The target is a DUF4402 domain-containing protein from Pseudomonadota.

Target sequence: MKNLIRVGAAGTAMVIAMGLSPAAMAAATANSNATVEILKPIQLENISGLDFGAIAVNTAGTIALSTDNVANCTGGIVCTGTTQISEFRVFNGTAGKTVTITMPNNLDLVSTAAVNPASPTAAEKVELSNFTTNAASRSVTVNGNTATVREVTLSNNAAAEANFKLGGTLNFDGSEAAGTYNGTFGVTVEYS

Starting nanobody, numbered sequentially along the chain: QVQLVQSGGGLVQAGGSLRLSCAASVRISDFNNMGWYRQAPGKQRELVADITSRGITNYADSGKGRFTISRDNAKNTVYLQMNRLKPEDTAVYYCHATINRGLLISAWGQGTQVTVSS

The predicted pose of the binder on its target:
């Protein structure tokens, strides 16, 4: 005689004790853990701007400013001015955590003498491109494409801070009018 | 996914011309840089030409004066016009682009064979 009793989750009213071994009637318990980590909201400030100094443009060329504030000029560009590298500070985070940096896109610097600053002519703008950083980098794959991640690690103390620098390249086609050129760029940071 | 789809290669006699095309799956105005590379059998992949988001061009010496890179933002396409082709230009040509979407993403086209017969 088979003493097999099936108890459905659908509320079969059968008493499970009927003809079952004591082990089949035993309640089963398993434990799981719940965990959360709460991170401090990070803050970001700009310490210094990116200044390529003064240059003479004879013909097309570039000026690249490294994160060590070293200017490298090519083509018809003569570099004579004092330069400044851009620097940022991440702070007030959770100590020892890693923060990812989103680098700026290319942009135009626009002459202060531009007739229509919202729509400058080729002679009234200079492209700023090829942003670099001294932050650490690593390669990852995103949807079949290679991507570069830039990261800093927050100090392991109450300040929970890290600094990083940005360099870049100005591209001249040789038609640019003399004058001062300005633009604004930004970075975004978030926990990794 | 950023995809680059190439066309326009083939066989041509020395002194001839070809135009390569590279169509992007996203707006090319969003790219930081786009360019063309080539790889001949037994050689490393080398830059041929690139173009910045503002349209500033740069050419490797091997094609300077013969090759022209251009872009059409409305068609999401970058072109390489190759004139006065030489047998030494025989290679697989690759379109390349970078785009910043939180991370700096690098994308490559599938490659297009260019063969220049003497």
């Amino acid at each position: 005689m088979k003493n097999l009793i099936r108890v459905g989750a659908a509320g079969t009213a059968m008493v499970i004790a009927m003809g079952l071994s004591p082990a089949a009637m035993a309640a089963a318990t398993a434990n799981s853990n719940a965990t959360v980590e709460i991170l401090k909201p990070i803050q970001l400030e700009n310490i210094s701007g990116l200044d390529f100094g003064a240059i003479a443009v004879n013909t097309a060329g570039t000026i690249a400013l490294s994160t060590d504030n070293v200017a490298n000029c090519t083509g018809g560009i003569v570099c004579t001015g004092t330069t400044q590298i851009s620097e940022f500070r991440v702070f007030n985070g959770t100590a020892g955590k890693t923060v990812t940096i989103t680098m700026p896109n290319n942009l135009d610097l626009v002459s202060t003498a531009a007739v229509n600053p919202a729509s400058p002519t080729a002679a009234e703008k200079v492209e700023l491109s090829n942003f670099t950083t001294n932050a650490a980098s690593r390669s990852v794959t995103v949807n079949g494409n290679t991507a570069t991640v830039r990261e800093v690690t927050l100090s392991n103390n109450a300040a929970a801070e890290a600094n990083f620098k940005l360099g870049g390249t100005l591209n001249f086609d040789g038609s640019e009018a003399a004058g001062t050129y300005n633009g604004t760029f930004g970075v975004t940071v978030e926990y990794s | 996914q950023v995809q680059l789809v190439q066309s326009g290669g083939g066989l041509v006699q020395a002194g001839g011309s070809l135009r390569l095309s590279c169509a992007a799956s996203v707006r090319i105005s969003d790219f930081n840089n786009m360019g063309w590379y080539r790889q001949a059998p037994g050689k490393q992949r080398e830059l041929v030409a690139d173009i910045t988001s503002r349209g500033i061009t740069n050419y490797a010496d091997s094609g300077k004066g013969r090759f022209t890179i251009s872009r059409d933002n409305a068609k999401n396409t970058v072109y390489l016009q190759m004139n006065r082709l030489k047998p030494e230009d025989t290679a697989v040509y690759y379109c390349h682009a970078t785009i910043n979407r939180g991370l700096l993403i690098s994308a490559w086209g599938q490659g297009t064979q260019v063969t220049v017969s003497s």

All structures and binding outcomes here were computed rather than measured, and experiments might disagree.

## Variant 1: Asn32Leu/Ser53Ala/Ser106Phe

With Asn32Leu/Ser53Ala/Ser106Phe, one swap in each CDR, the binder's predicted affinity fell. In the parent sequence, binder Asn32 lay against target Asn106, Ser53 hydrogen-bonded to target Asn106 and Glu127, and Ser106 paired backbones with target Thr146. The variant could not be placed reliably, and no single swap could be blamed.

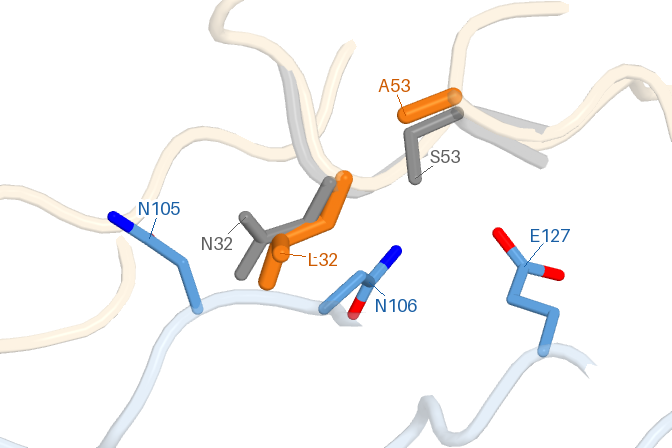
Asn32Leu and Ser53Ala overlaid on the parent pose, with old side chains gray, new ones orange, and target Asn105, Asn106 and Glu127 blue. Only one of the repeated predictions is pictured each time, with dashes for its possible hydrogen bonds; the text follows the consensus of the predictions, so the two can differ.

## Variant 2: Ser106Lys

When Ser106Lys was present, the binder's modelled hold loosened. This CDR3 serine had bonded to target Thr146 through its main chain, which lysine could in principle also do. No trustworthy pose emerged to explain the loss.

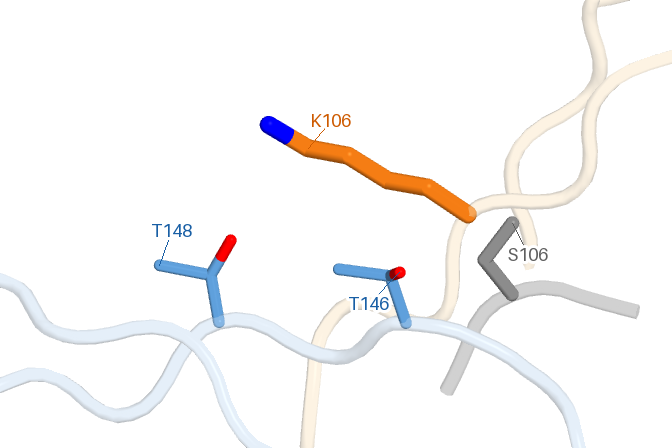
Ser106Lys beside target Thr146 and Thr148.

## Variant 3: Ser53Glu

The model estimated that Ser53Glu diminished binding. The complex became uncertain, but the swap replaced a small CDR2 hydroxyl, bonded to target Asn106 and Glu127, with a longer, acidic side chain. Crowding or repulsion from Glu127 was a plausible cause.

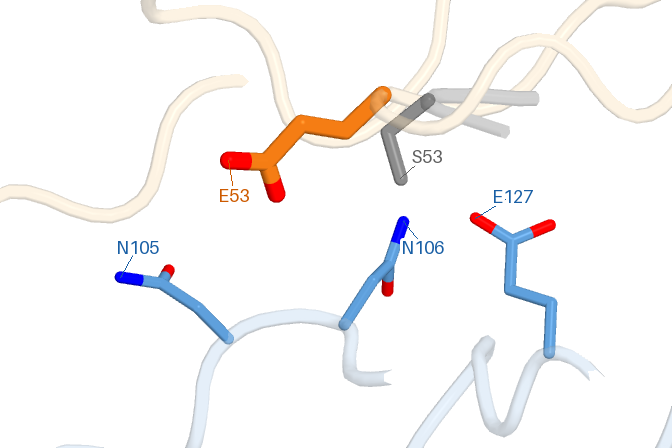
Ser53Glu with target Asn105, Asn106 and Glu127.

## Variant 4: Ile56His

The Ile56His variant's computed affinity was far higher than that of the parent sequence. In CDR2, isoleucine had simply rested on target Asn171; histidine kept that contact and added a hydrogen bond to target Glu127. Binder Asn32 also gained a bond to target Asn105, and binder Arg54 one to the backbone of target Asn106. A ring able both to pack and to hydrogen-bond probably suited this polar patch. The swap was carried forward.

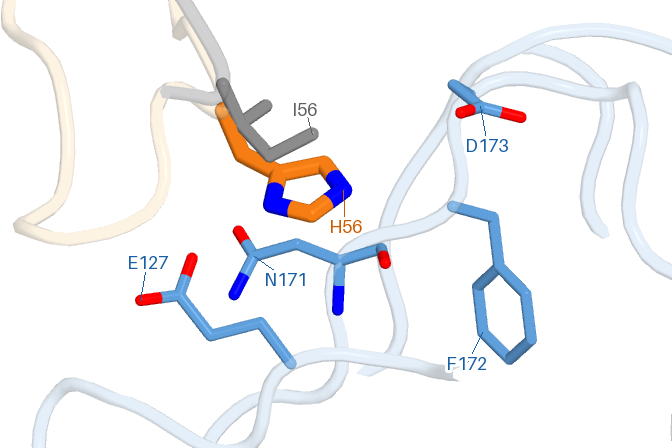
Ile56His with target Glu127, Asn171, Phe172 and Asp173.

## Variant 5: Gly102Val

Once Gly102Val was made, predicted recognition of the target deteriorated sharply. The CDR3 glycine had only grazed target Thr102, and valine added just faint contacts with target Ile101 and Glu190. Meanwhile, binder Arg54 stopped packing against target Asp108, as did binder Asn100 against target Asn105. Within this particular loop sequence, the less flexible valine may have shifted how the binder sat.

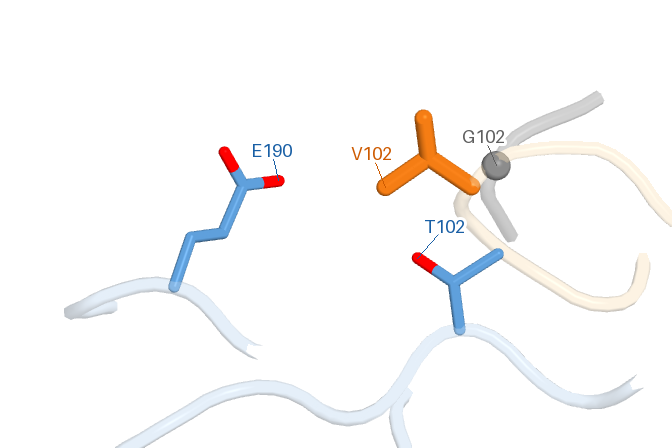
Gly102Val near target Thr102 and Glu190.

## Variant 6: Ser53Arg

In predicted binding, Ser53Arg made the binder inferior to the parent sequence. Serine's hydrogen bonds to target Asn106 and Glu127 gave way to a main-chain bond to Glu127. Next door, binder Arg54 lost its hold on target Leu107 and the Asn106 backbone, and approached the like-charged target Lys125. Arginine was probably too large to profit from the nearby acid.

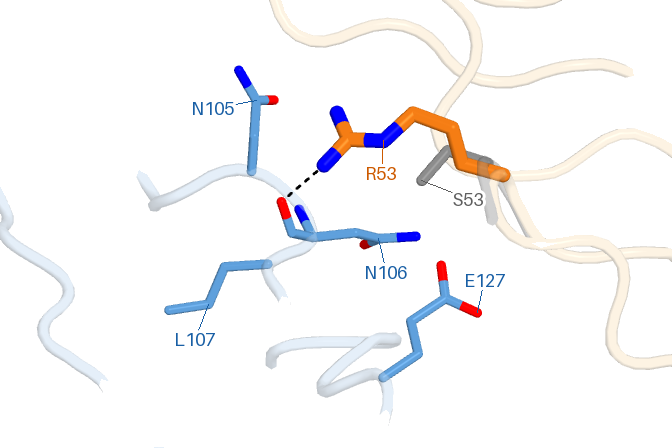
Ser53Arg among target Asn105, Asn106, Leu107 and Glu127.

## Variant 7: Asn100Asp

With Asn100Asp, computed affinity fell steeply. The CDR3 asparagine had hydrogen-bonded to target Asn105 and the backbone of target Met103. Aspartate instead formed a salt bridge with target Arg150, and binder Asn32 also lost its bond to Asn105. An amide can donate a hydrogen bond to a backbone carbonyl whereas a carboxylate cannot, and the new ion pair apparently did not compensate.

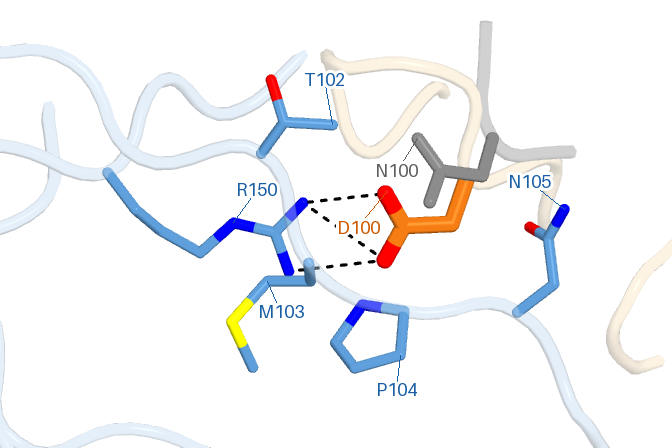
Asn100Asp with target Thr102, Met103, Pro104, Asn105 and Arg150.

## Variant 8: Arg54Asn

With Arg54Asn in place, the binder's predicted grip stayed about the same. This CDR2 arginine had formed a salt bridge with target Asp108 and touched target Asn106, Leu107 and Glu127. Asparagine kept the Glu127 contacts and hydrogen-bonded to Asp108, suggesting that a neutral polar partner was enough. The parent sequence retained arginine.

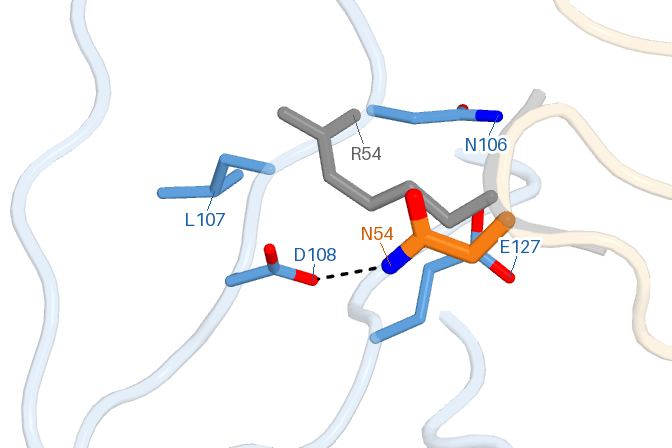
Arg54Asn with target Asn106, Leu107, Asp108 and Glu127.

## Variant 9: Ser106Tyr

By the model's estimate, Ser106Tyr weakened binding. Tyrosine preserved the backbone pairing with target Thr146 and added packing there, while binder Asn32 lost its hydrogen bond to target Asn105. The local contacts did not explain the decline.

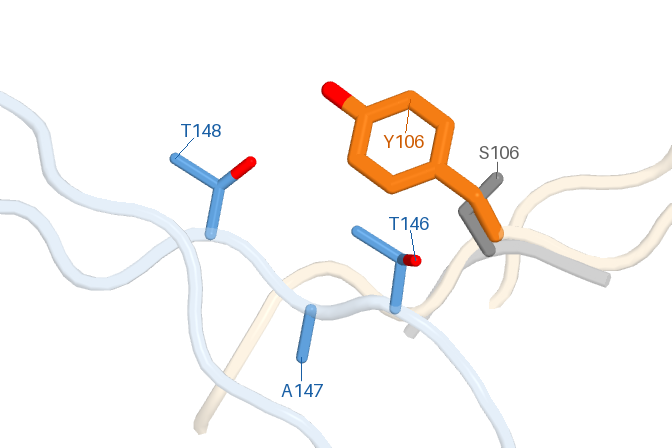
Ser106Tyr alongside target Thr146, Ala147 and Thr148.

## Variant 10: Ser106Glu

The Ser106Glu variant's predicted affinity was higher than that of the parent sequence. Like serine, glutamate showed only the backbone bond to target Thr146, so direct contacts offered no explanation. Since lysine and tyrosine had both fared worse, a longer-range benefit of negative charge was possible. Glu106 joined His56 in the parent sequence.

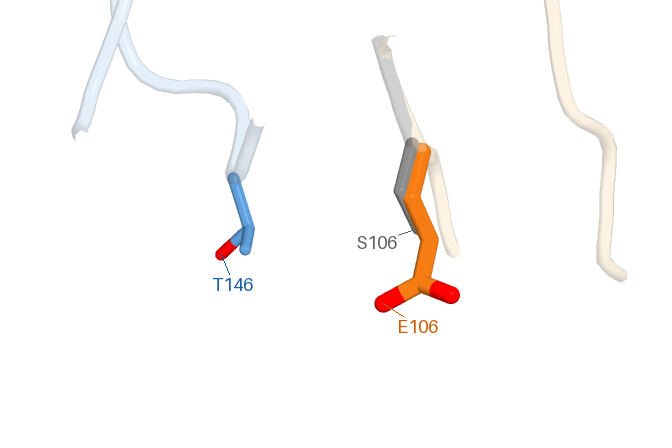
Ser106Glu beside target Thr146.

## Variant 11: Ile105Gly

After Ile105Gly, modelled recognition of the target deteriorated badly. The CDR3 isoleucine had leaned on target Asn145, whereas glycine merely brushed target Thr146 and Ala147. Besides removing that packing, glycine probably loosened the segment between binder Leu104 and Glu106, which both paired with the target strand in the parent sequence.

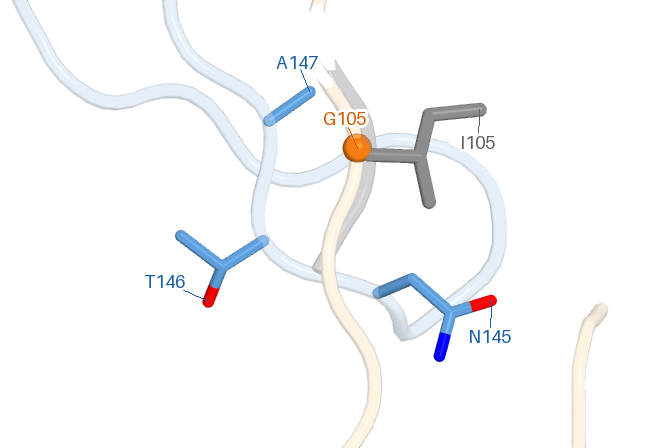
Ile105Gly with target Asn145, Thr146 and Ala147.

## Variant 12: His56Thr

As a binder, the His56Thr variant was predicted to be inferior to the parent sequence. Threonine still bonded to target Glu127 and touched target Asn171. However, binder Asn32 and Arg54 each lost a contact with target Asn106, and binder Ser53 lost its bond to Glu127. With both isoleucine and threonine trailing histidine, the ring's shape seemed to matter beyond its hydrogen bonding.

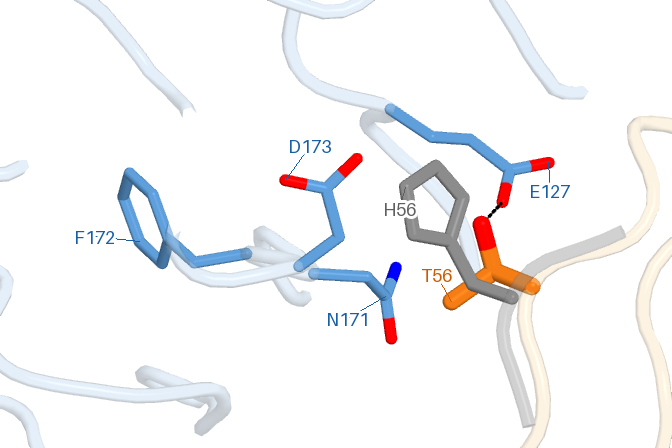
His56Thr with target Glu127, Asn171, Phe172 and Asp173.

## Variant 13: Arg54Phe/Gly102Thr/Glu106Tyr

With Arg54Phe/Gly102Thr/Glu106Tyr, expected affinity dropped a long way, and no dependable pose was found. Phenylalanine could not reproduce arginine's salt bridge to target Asp108, threonine put a branched residue where glycine had skimmed target Ile101 and Thr102, and tyrosine replaced the glutamate paired with target Thr146. Any of these could have contributed.

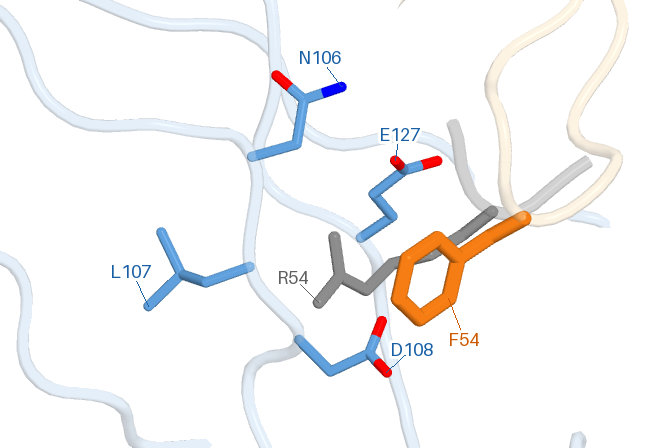
Arg54Phe overlaid on the parent pose, with target Asn106, Leu107, Asp108 and Glu127.

## Variant 14: Asn32Tyr

When the binder carried Asn32Tyr, its computed hold slackened. The CDR1 tyrosine kept asparagine's contacts with target Asn106, lay against target Asn105 and bonded to the backbone of target Pro104. Binder Asn100, though, no longer packed against Asn105. The ring may have made its contacts at that neighbour's expense.

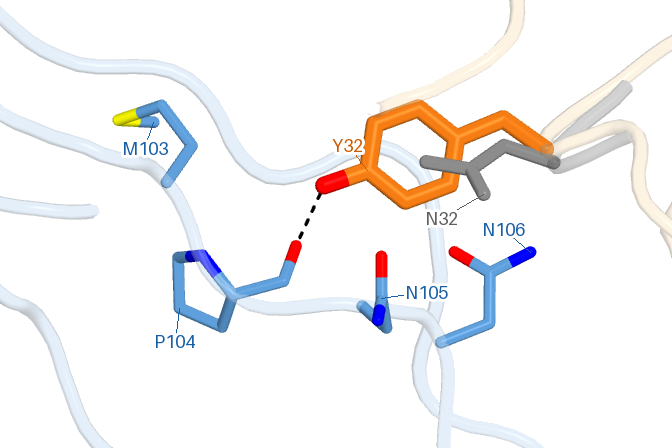
Asn32Tyr with target Met103, Pro104, Asn105 and Asn106.

## Variant 15: Ser53Arg with Glu106 present

The model estimated that Ser53Arg, now in the parent sequence carrying Glu106, greatly diminished binding. Arginine rested on target Asn106 and made a main-chain bond to target Glu127, but serine's side-chain bonds were gone. Binder Arg54 again left target Leu107 and the Asn106 backbone and neared target Lys125, reinforcing the impression that bulk here disturbed CDR2.

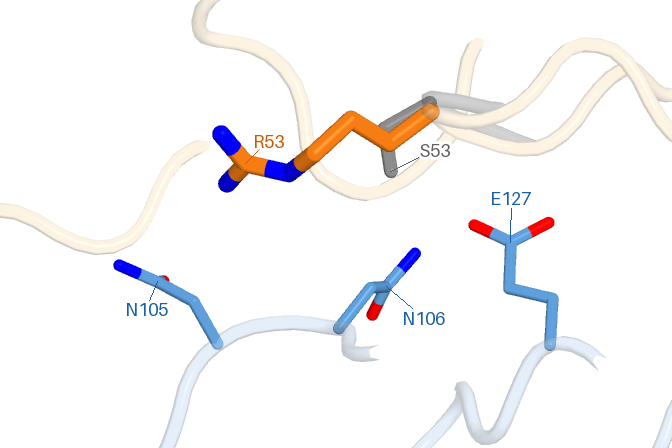
Ser53Arg near target Asn105, Asn106 and Glu127.

## Variant 16: Thr52Leu/Arg101Thr/Gly102Val

Compared with the parent sequence, Thr52Leu/Arg101Thr/Gly102Val had higher predicted affinity. In CDR2, Leu52 gave up threonine's hydrogen bond to target Glu127 but packed against both Glu127 and target Asn171. The backbones of binder Ser53 and Gly55 now bonded to Glu127, while the Ser53 side chain released it. At target Asn106, binder Arg54 traded a hydrogen bond for packing, and binder Asn32 lost its packing.

In CDR3, Arg101 had made no lasting contact, and Thr101 and Val102 touched the target only lightly around its Thr102. Gly102Val alone had been very costly in an earlier background, so its effect probably depended on context or was outweighed. None of the three could be credited separately, and all were carried forward.

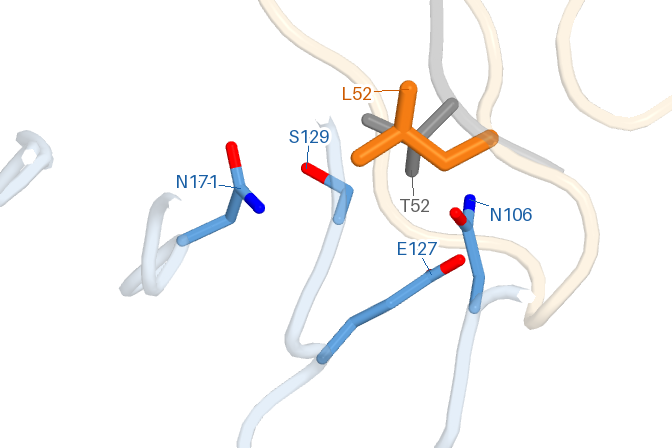
Thr52Leu with target Asn106, Glu127, Ser129 and Asn171.

## Variant 17: Ser53Trp

When Ser53Trp was made, predicted recognition worsened. Tryptophan kept the main-chain bond to target Glu127 but exchanged serine's hydrogen bond to target Asn106 for packing against target Asn105 and Asn106. Binder Asn33 gained a bond to target Asn130, yet these additions apparently did not replace the small hydroxyl.

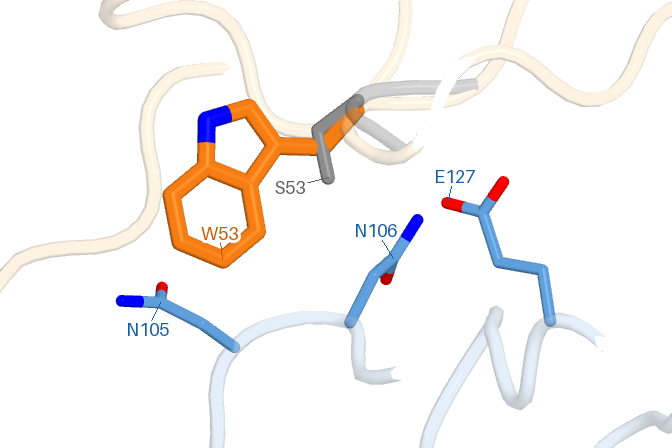
Ser53Trp with target Asn105, Asn106 and Glu127.

## What this target wants from a binder

The best design was variant 16, carrying Thr52Leu/Ile56His/Arg101Thr/Gly102Val/Ser106Glu. It was predicted to bind far better than the starting nanobody, with a confidently modelled interface.

Final sequence: QVQLVQSGGGLVQAGGSLRLSCAASVRISDFNNMGWYRQAPGKQRELVADILSRGHTNYADSGKGRFTISRDNAKNTVYLQMNRLKPEDTAVYYCHATINTVLLIEAWGQGTQVTVSS

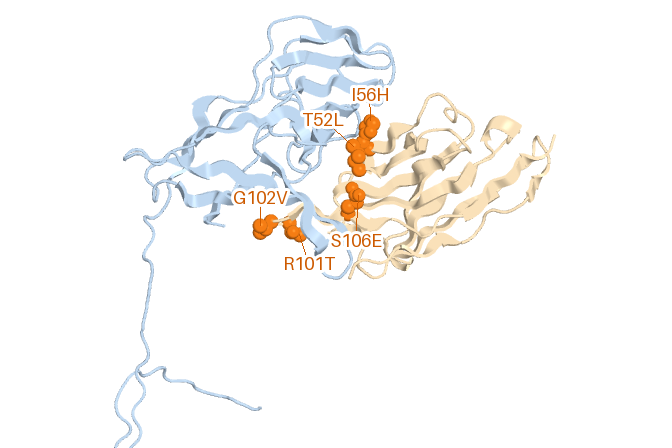
The final complex, with the target pale blue, the binder pale orange and side chains that differ from the start as orange spheres.

In CDR2, which faced target Asn106, Asp108, Glu127 and Asn171, the predictions favored histidine at binder position 56, the largest single gain, and a small hydroxyl at 53, where glutamate, arginine and tryptophan all lost ground. Position 54 accepted either arginine or asparagine as a polar partner for Asp108. Leucine at 52 was supported only together with binder Thr101 and Val102.

In CDR3, they favored an amide at binder position 100, bonding to the target loop from Met103 to Asn105. Binder residues 103 to 106 ran along the target strand from Asn145 to Val149, with Leu103 and Ile105 supplying packing and Leu104 and Glu106 pairing backbones. Glutamate was the best residue tried at 106, while 103 and 104 were never varied.

The predictions argued against aspartate at binder position 100, glycine at 105, lysine or tyrosine at 106, tyrosine at 32, and valine at 102 as a lone swap. Extra packing or a new salt bridge was no guarantee of better predicted binding, particularly when it displaced existing contacts around target Asn105 and Asn106.